The target is a DUF488 domain-containing protein from Candidatus Bathyarchaeota archaeon, and the binder is an antibody Fv, a heavy and a light variable domain. Every structure here is modelled, and every effect on binding is a prediction drawn from such models, not a measurement.

Target sequence: MPIFTTYLSYLKKFDYNPLKIFPTSLESTLIYYVMRDRGNNEVAPDELILAMVKRKDISWESYCRHYEDKLVMPRAQEWMQKRAEESKQGHNVILVCFEKSPQQCHRRLLAEAISKQFGADYKGELTLYQ
Starting design, heavy then light: VH: EVQLVESGGGLVKPGGSLKLSCTASGFTFSTYPMSWVRQTPEKRLEWVAFIGHDGLLKYYPDTVKGRFTISRDNAENTLYLQMSSLKSEDTAIYYCARATHKGFDYWGLGTTLTVSS VL: DIQMTQSPSSLSASLGGRVTITCKASQDIIKLLAWYQHKPGKGPRLLIHYANRLQPGIPSRFSGSGSGRDYSFSISNLEPEDVATYYCLQSKGDFSFGAGTKLELK

In silico complex, binder last:
């Protein structure tokens, strides 16, 4: 079962209800909000660096490299391994942040790192007709 | 061909300060997070500091937090460890290490710090 | 705090032989475990990450296995260059090393 990424307002289509996203799935859908202060700060961007990129004090490329440094740390590695294992056990795992475009959000970087490092299958952005 | 060379170790009295350096070559230093790891006289290995590639992200275990400061100069390909309020328990060989999600993949030869009255 | 119990503390084996070293964690570390080789006067060398993934350039006679709390590292066809101290490192939540295993040849 794959890992997907999406943005918070897209989940409105499902009333923010994981049971509605894959109604025919035999395993539960697991939703992880990976923006700051939603219970997953191990993999959320650092508050200072996020503020800097929003102010355009640093480039997007610099932000991405900084975010990738954070993922080296044990707490992030533990978090990522657990998501990959859930996916291998048959769950649909969804990583959610605020930005509509995945090219402007850490969710894509996180999903790609989980896939590369732990072997999970990242299927990209969540679509209506799975 | 990755090389990491530590320097600045020596003998210091308890409560003293010392700054370690590590020069890097054979890789693009400015793109890698780095770490300091030490080996005690009992031959145990202990992680002591981590720094992100740009010098902004820094982490320490509780045993050294507030006493040790990791820093880097990417223009000089150099990693630093500023140590203060040194204790006898800080006596060790200090290694500079390159950090990746796979672990500490390259280490220097170490520099020795002795904290003794 | 995750405690790593590494055994044995030392061992002696013959050229061409096989040895196995173990690390037991105080809790499930979900394969976030690496193995290092350390020779006097040199820095440690990363051999294996994620319990069983061999680093590039490391001979295939080195291997790792395990899950949960229990992990093993083996060297087959021992060579003189394998005389070293070996350490495990867990990286769940924090970093902590096992106490090390000194390998000598008979």
């Amino acid at each position: 079962m794959p890992i997907f990424t999406t943005y918070l307002s897209y989940l409105k289509k499902f009333d923010y209800n994981p049971l509605k996203i894959f109604p025919t799935s035999l395993e539960s859908t697991l939703i992880y909000y990976v923006m700051r202060d939603r219970g997953n700060n191990e993999v959320a961007p650092d508050e200072l660096i996020l503020a800097m990129v929003k102010r355009k004090d640093i480039s997007w490329e610099s932000y991405c490299r900084h975010y990738e440094d954070k993922l080296v740390m044990p707490r992030a590695q533990e978090w990522m391994q657990k998501r990959a294992e859930e996916s291998k056990q048959g769950h649909n795992v969804i990583l959610v942040c605020f930005e509509k475009s995945p090219q402007q959000c850490h969710r894509r970087l996180l999903a790609e790192a989980i896939s590369k490092q732990f072997g999970a299958d990242y299927k990209g952005e969540l679509t209506l007709y799975q | 061909e990755v090389q990491l060379v530590e320097s600045g170790g020596g003998l210091v009295k308890p409560g003293g300060s010392l700054k370690l350096s590590c020069t890097a070559s054979g890789f693009t230093f400015s793109t890698y997070p780095m770490s300091w790891v030490r080996q005690t006289p009992e031959k145990r290995l202990e992680w002591v500091a981590f720094i992100g590639h740009d010098g902004l992200l820094k982490y320490y275990p509780d045993t050294v937090k507030g006493r040790f400061t990791i820093s880097r100069d990417n223009a000089e390909n150099t990693l630093y460890l500023q140590m203060s309020s040194l204790k006898s328990e800080d006596t060790a060989i200090y290694y500079c290490a390159r950090a990746t999600h796979k672990g500490f993949d390259y280490w220097g030869l170490g520099t020795t710090l002795t904290v003794s009255s | 705090d995750i405690q790593m119990t590494q055994s044995p503390s030392s061992l002696s084996a013959s050229l061409g032989g096989r040895v196995t070293i173990t690390c037991k964690a105080s809790q499930d570390i979900i394969k976030l475990l690496a193995w290092y080789q350390h020779k006097p006067g040199k820095g440690p060398r990363l051999l294996i990450h994620y319990a069983n993934r061999l680093q590039p350039g490391i001979p295939s006679r080195f291997s790792g296995s395990g899950s949960g709390r229990d992990y093993s590292f083996s060297i087959s066809n021992l060579e003189p260059e394998d005389v070293a101290t070996y350490y495990c490192l867990q990286s769940k939540g924090d970093f902590s090393f096992g106490a090390g295993t000194k390998l000598e040849l008979k």

How does the starting design sit? Residues are numbered sequentially along each chain, not by an antibody scheme. The heavy chain covers one side of a largely helical surface. Its Phe50, Trp47 and Tyr59 pack on the target's Met73, Phe50 also reaches Val72, and Leu57 lies against His66, Asp69 and Lys70. His53 hydrogen-bonds to Asp69. The light chain takes the other side: Ile30, Leu32 and Tyr50 meet the target around Glu78, Gln81 and Phe118, Lys92 forms a salt bridge with Glu78, and Phe95 rests on Pro74. Each design below changes the current lead, which at first is this one.

## Design 1: light Arg53

Is light R53L, a mutation in CDR-L2, harmful or helpful?

Prediction: Harmful, apparently, and by a large margin; the current lead stays. Arg53's side chain hydrogen-bonds to the backbone of the target's Gln117. Leucine has no polar group to replace that bond, which is a likely reason for the loss. The model finds no dependable placement for the mutant.

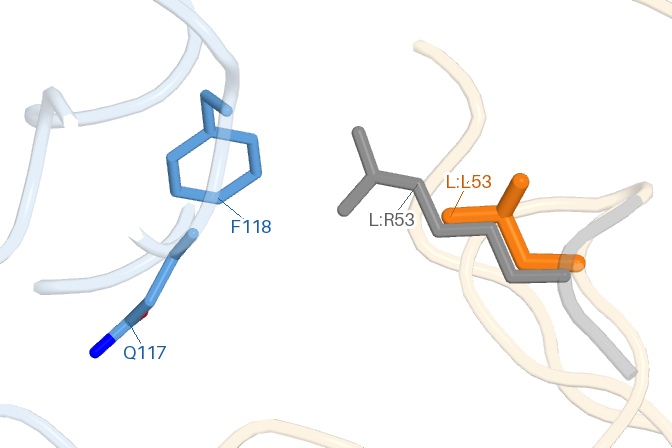
Light R53L, with the old side chain gray, the new one orange, and the target's Gln117 and Phe118 blue. In every panel, a dashed line is a polar contact in that particular model; some don't hold up in repeat predictions, and the text doesn't count them.

## Design 2: heavy Leu57 and light Ile30

Could heavy L57I/light I30V cost the binder some of its grip on the target?

Prediction: Yes, the grip loosens greatly, and the lead is unchanged. Leu57, in CDR-H2, packs on the target's His66, Asp69 and Lys70. Ile30, in CDR-L1, packs on Glu78, Gln81 and Lys82, and its backbone hydrogen-bonds to Gln81. Both replacements remain greasy, so the contacts don't explain so large a drop. Nor can the two mutations be told apart.

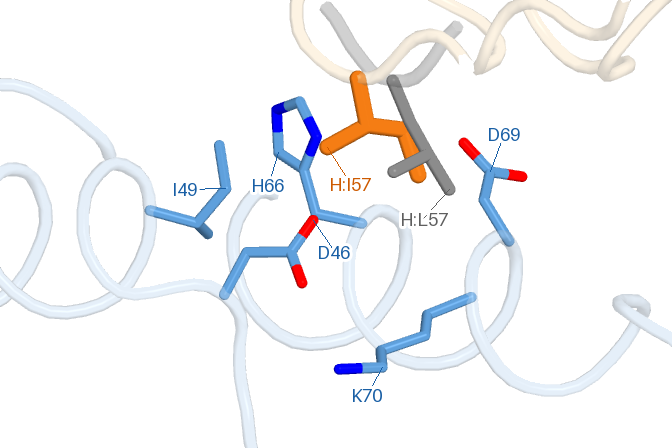
Heavy L57I beside the target's Asp46, Ile49, His66, Asp69 and Lys70.

## Design 3: heavy Ala99

Is heavy A99G, in CDR-H3, tolerated without loss of affinity?

Prediction: No, affinity is lost, and heavily; the lead stays. Ala99 makes only slight contact with the target's Val72, so little direct contact is at stake. Glycine is more flexible, and a looser loop may be the cause, but that is an inference the contacts can't confirm.

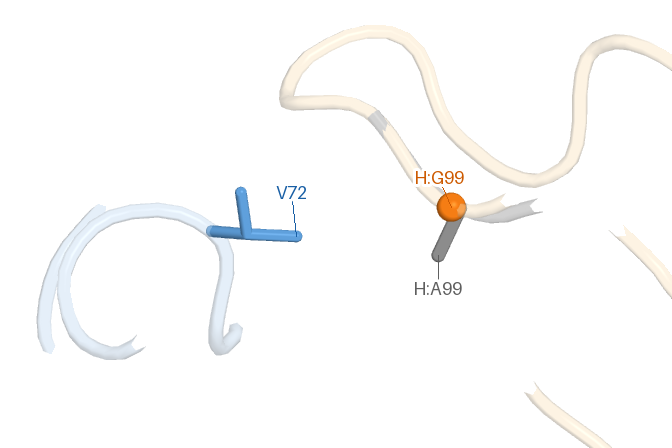
Heavy A99G next to the target's Val72.

## Design 4: light Tyr50

Is light Y50W, in CDR-L2, harmful or helpful?

Prediction: Harmful, apparently, and severely so; the lead holds. Tyr50 packs on the target's Gln81 and Phe118 and hydrogen-bonds to Gln81. Tryptophan is also aromatic, but it is bulkier and lacks tyrosine's hydroxyl. Poor fit is a reasonable inference, though no reliable pose emerges to show it.

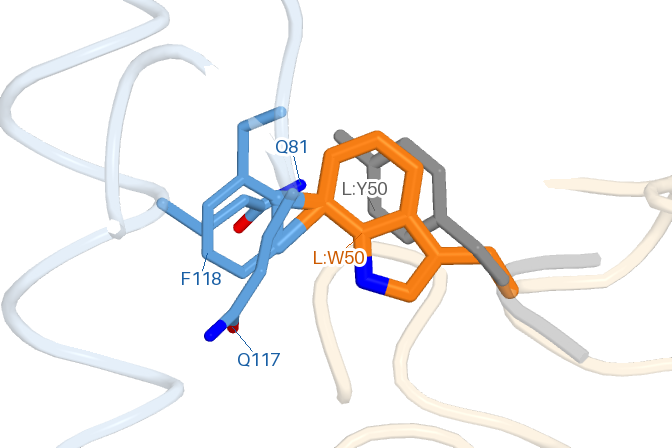
Light Y50W near the target's Gln81, Gln117 and Phe118.

## Design 5: light Phe95

Could light F95Y, in CDR-L3, cost the binder some of its grip on the target?

Prediction: No, the grip tightens, and this design becomes the current lead. The ring packs on the target's Pro74 before and after, so the aromatic contact survives. Heavy Leu56 also gains packing on His66. The new hydroxyl shows no bond to the target, so the contacts only partly account for the gain.

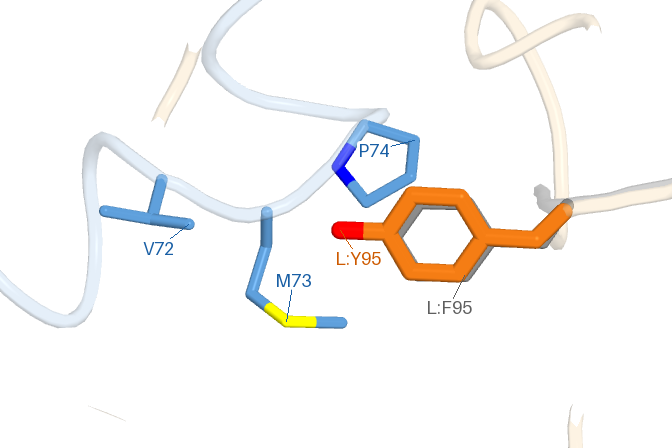
Light F95Y against the target's Val72, Met73 and Pro74.

## Design 6: heavy Thr100 and light Tyr50

Is heavy T100I/light Y50W tolerated without loss of affinity?

Prediction: No, affinity is lost by a wide margin, and the lead stays. Thr100, in CDR-H3, only grazes the target's Val72, while Tyr50 holds Gln81 and Phe118. Y50W already fares this badly alone, so it may be enough to explain the result. What T100I contributes stays unknown.

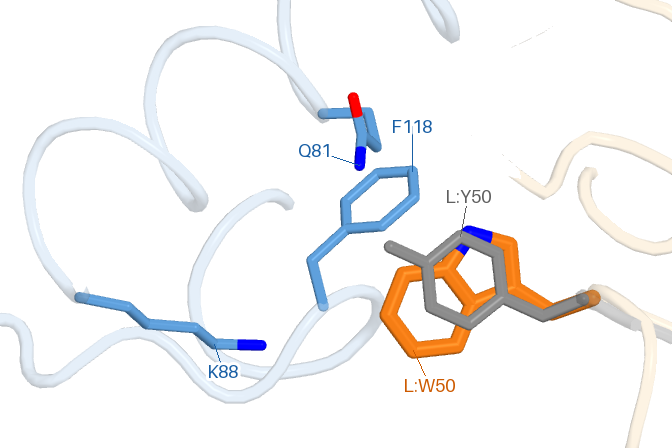
Light Y50W near the target's Gln81, Lys88 and Phe118.

## Design 7: light Tyr50 and light Gly93

Is light Y50P/light G93R harmful or helpful?

Prediction: Harmful, apparently, with a large loss; the lead is kept. Proline has neither the aromatic ring that Tyr50 lays on the target's Gln81 and Phe118 nor the hydroxyl. At position 93, in CDR-L3, a long charged side chain replaces a glycine that lightly touches Pro74. Either change could plausibly hurt, and the pair doesn't say which does.

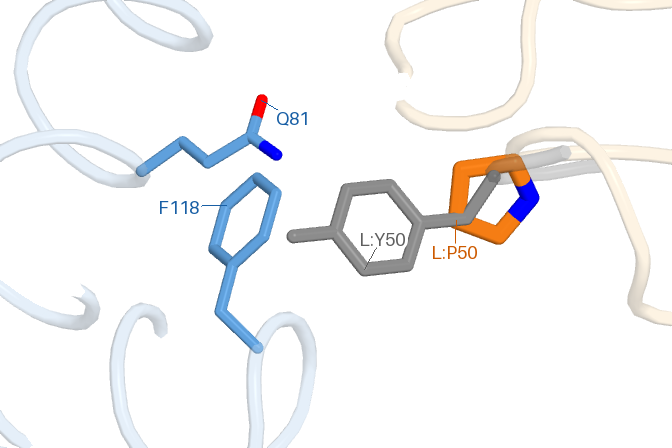
Light Y50P near the target's Gln81 and Phe118.

## Design 8: heavy Pro33 and light Lys92

Could heavy P33F/light K92R cost the binder some of its grip on the target?

Prediction: Yes, the grip loosens sharply, and the lead stands. Pro33, in CDR-H1, packs on the target's Asp69, and phenylalanine is much larger. Lys92, in CDR-L3, pairs with Glu78; arginine keeps the positive charge but is bulkier. Crowding is a possible cause, yet the mutant's position is too uncertain to show it or to separate the two changes.

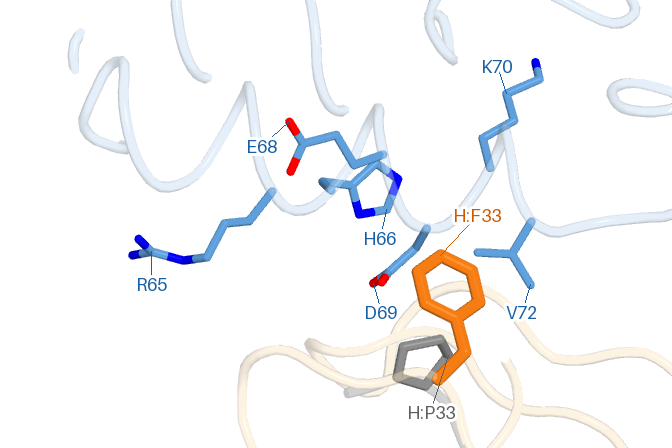
Heavy P33F laid onto the earlier design's pose, with the target's Arg65, His66, Glu68, Asp69, Lys70 and Val72.

## Design 9: heavy His101

Is heavy H101D, in CDR-H3, tolerated without loss of affinity?

Prediction: No, some affinity is lost, and the lead remains. Both histidine and aspartate pack on the target's Gln117, so the contact itself persists. What changes is the side chain's character: aspartate brings a negative charge with no positive partner among its contacts, a likely but unproven cost.

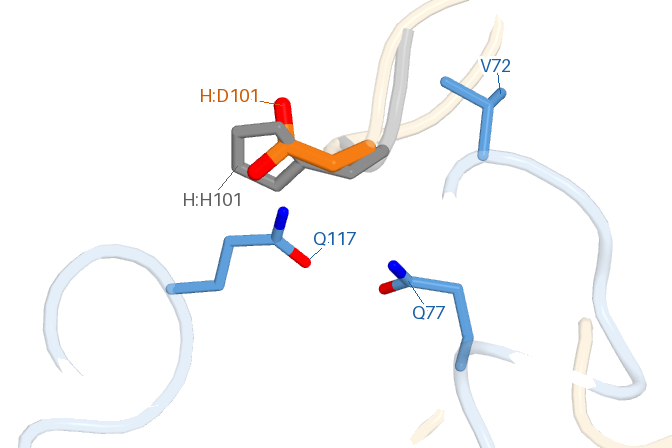
Heavy H101D near the target's Val72, Gln77 and Gln117.

## Design 10: light Tyr95

Is light Y95N harmful or helpful?

Prediction: Harmful, apparently, and greatly so; the lead stays. Tyr95 packs on the target's Pro74, whereas asparagine makes no steady contact. Losing the aromatic ring is the likely cause. The heavy chain shifts too: Leu57 gives up Asp69 and Lys70, while Trp47 gains Met73, Phe50 gains Asp69, and Thr31's backbone bonds to Arg65. These gains don't rescue the design.

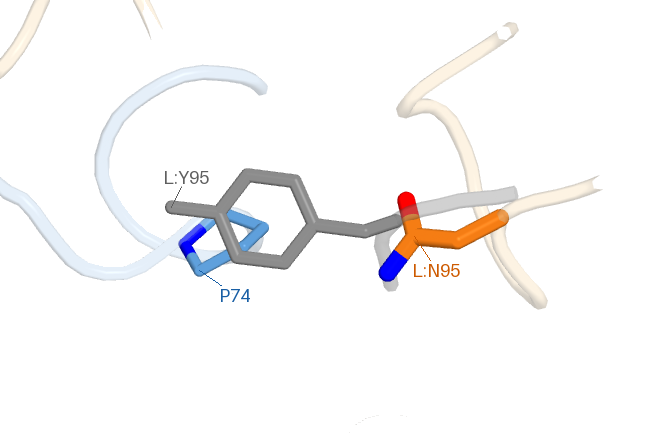
Light Y95N beside the target's Pro74, with the old binder laid onto the new pose.

## Design 11: light Lys92

Could light K92Y cost the binder some of its grip on the target?

Prediction: Yes, the grip loosens, though not drastically, and the lead is unchanged. Lysine's salt bridge with the target's Glu78 goes. Tyrosine instead hydrogen-bonds to and packs on both Glu78 and Lys82, and light Ser91 gains packing on Pro74. With contacts both lost and gained, the list doesn't explain the decline.

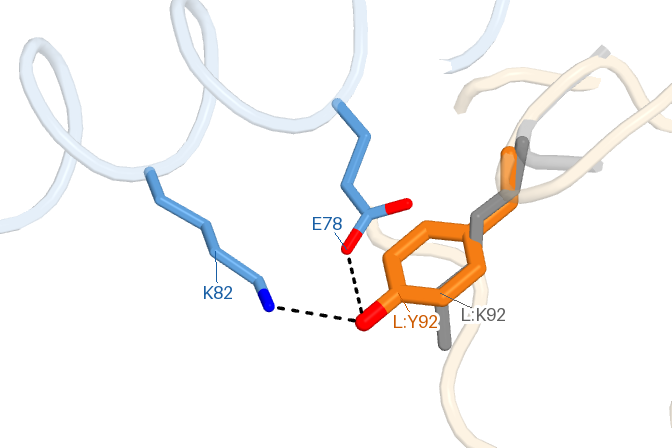
Light K92Y with the target's Glu78 and Lys82.

## Design 12: heavy Ala99 and light Ile30

Is heavy A99S/light I30W tolerated without loss of affinity?

Prediction: No, affinity is lost, again by a lot, and the lead stays. Ser99 touches the target's Val72 as lightly as alanine does. Trp30 still packs on Gln81 and Lys82 but loses Glu78 and the backbone hydrogen bond to Gln81. Nearby, Leu32 leaves Gln77 and Tyr50 drops its bond to Gln81. Tryptophan's bulk may disturb this edge, though the mutations aren't tested separately.

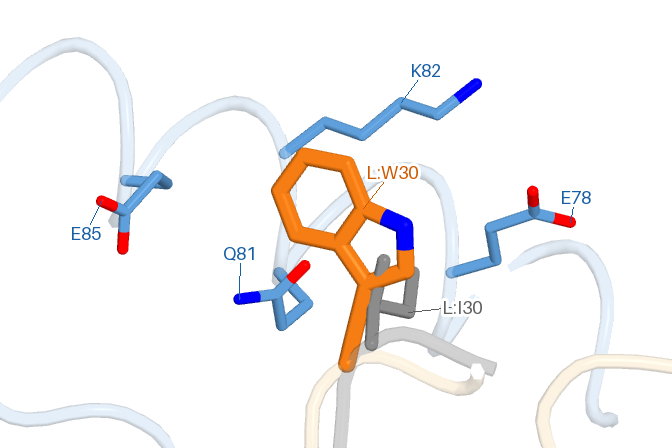
Light I30W near the target's Glu78, Gln81, Lys82 and Glu85.

## Design 13: heavy Thr100 and light Leu32

Is heavy T100M/light L32N harmful or helpful?

Prediction: Harmful, apparently, by a large step; the lead holds. Thr100 barely meets the target's Val72, but Leu32, in CDR-L1, packs on Gln77, Glu78 and Phe118. Asparagine is polar and suits greasy packing less well, a plausible factor. Still, the pose is unsettled and the two changes can't be separated.

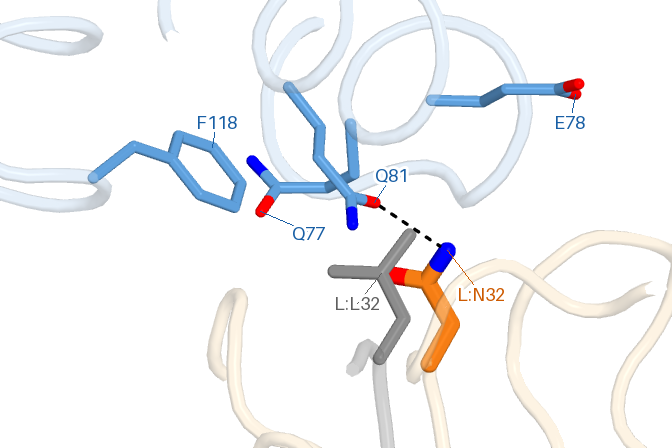
Light L32N near the target's Gln77, Glu78, Gln81 and Phe118.

## Design 14: heavy Ala99 and light Lys92

Could heavy A99H/light K92S cost the binder some of its grip on the target?

Prediction: No, the grip tightens, and this design takes over as the current lead. His99 now packs properly on the target's Val72, where alanine hardly reached. Ser92 gives up the salt bridge with Glu78 but hydrogen-bonds to it. Trp47 gains Met73, and Leu32 loses Gln77. The larger histidine's added contact may help, but the pair shares the credit.

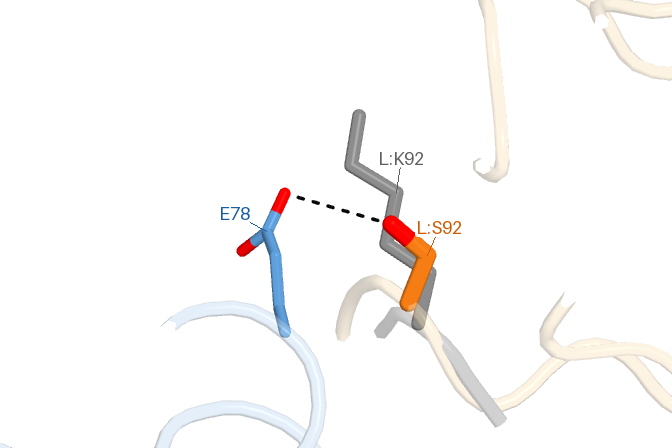
Light K92S with the target's Glu78.

## Design 15: light Ala51 and light Asp94

Is light A51T/light D94T tolerated without loss of affinity?

Prediction: Yes, and affinity even improves, so this becomes the current lead. Position 51, in CDR-L2, has no steady target contact before or after. Asp94, in CDR-L3, gives up a salt bridge with the target's Arg75, and Thr94 merely brushes Pro74. Meanwhile the backbone of Gly93 gains a hydrogen bond with the backbone of Pro74. That bond may offset the lost charge pair, but neither mutation can claim the gain.

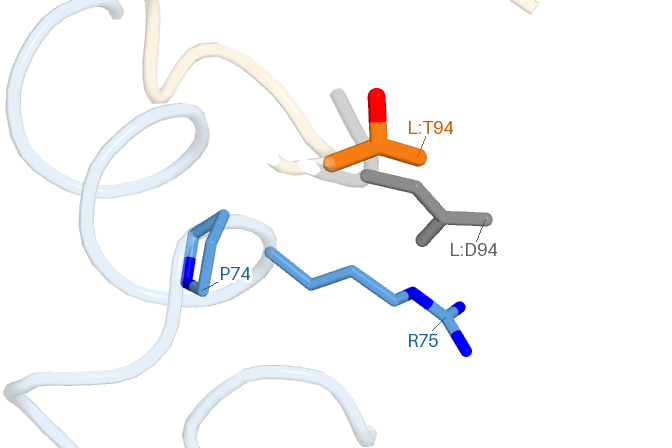
Light D94T near the target's Pro74 and Arg75.

## Design 16: heavy His101

Is heavy H101T harmful or helpful?

Prediction: Neither, apparently; it comes out about level, and the lead is kept. Threonine still packs on the target's Gln117 and adds Val72. Unlike aspartate here, it is uncharged, which may be why it does no harm.

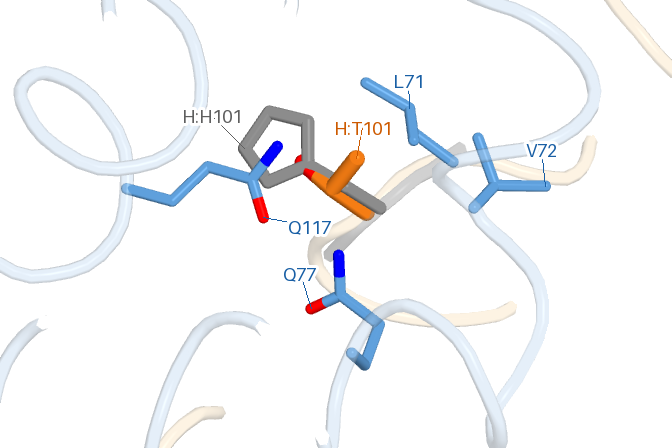
Heavy H101T near the target's Leu71, Val72, Gln77 and Gln117.

## Design 17: heavy Phe50 and light Leu32

Could heavy F50L/light L32N cost the binder some of its grip on the target?

Prediction: Yes, the grip loosens badly, and the lead stays. Phe50, in CDR-H2, packs on the target's Asp69, Val72 and Met73; the smaller leucine keeps only Met73. Asn32 trades its packing for a hydrogen bond to Gln81. Pro33 also loses Asp69, and Gly93 loses its backbone bond with Pro74. Lost packing is the likely theme, with the blame undivided.

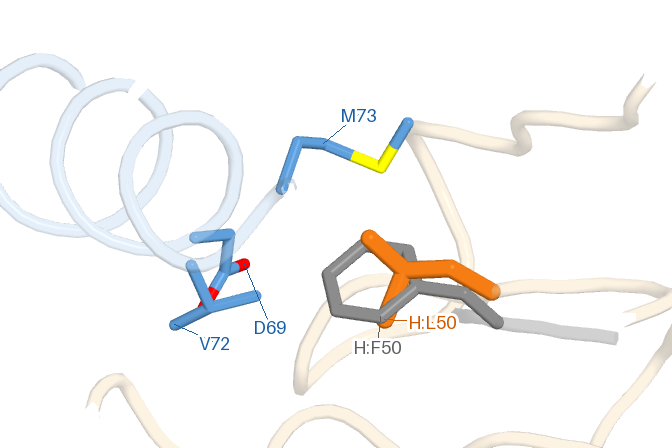
Heavy F50L near the target's Asp69, Val72 and Met73.

## What this target wants from a binder

The best design is the one from Design 15, predicted to be far better than the start. It carries heavy A99H and light A51T, K92S, D94T and F95Y.

Final design, heavy then light: VH: EVQLVESGGGLVKPGGSLKLSCTASGFTFSTYPMSWVRQTPEKRLEWVAFIGHDGLLKYYPDTVKGRFTISRDNAENTLYLQMSSLKSEDTAIYYCARHTHKGFDYWGLGTTLTVSS VL: DIQMTQSPSSLSASLGGRVTITCKASQDIIKLLAWYQHKPGKGPRLLIHYTNRLQPGIPSRFSGSGSGRDYSFSISNLEPEDVATYYCLQSSGTYSFGAGTKLELK

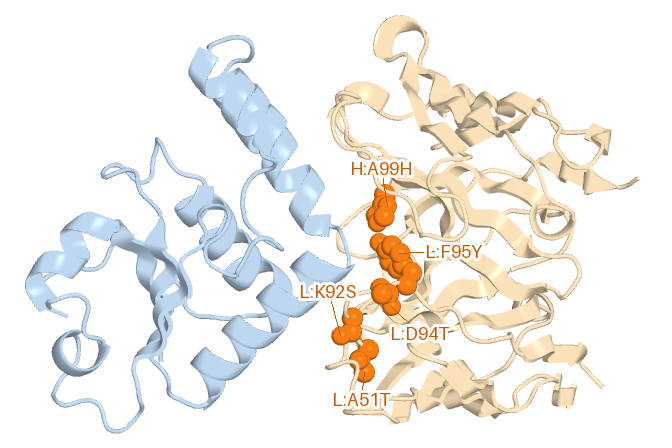
The whole final complex, target pale blue and binder pale orange, with the side chains that differ from the start as orange spheres.

On the heavy side, the predictions favor keeping greasy and aromatic side chains in CDR-H2: Phe50 over Val72 and Met73, and Leu57 along His66, Asp69 and Lys70. Both were changed only alongside another mutation, so their individual worth is uncertain. His53, bonded to Asp69, was never varied. Position 99 disfavors glycine and, within a pair, accepts histidine on Val72. Position 101 tolerates histidine or threonine, but not a negative charge.

On the light side, the predictions favor an aromatic residue at 95 against Pro74, tyrosine above phenylalanine, and disfavor asparagine. They favor tyrosine at 50 over tryptophan, and arginine at 53 for its bond to the Gln117 backbone. Leucine at 32 and isoleucine at 30 look worth keeping, though they too were tested only in pairs. At 92, a small polar serine that bonds to Glu78 appears in the best design, while tyrosine does worse, so the lysine salt bridge doesn't seem essential. The same holds for Asp94 and its pairing with Arg75, with the doubt that each change came with a partner.

What to avoid, then, is trading away aromatic or greasy packing, or adding bulk where the fit is already close.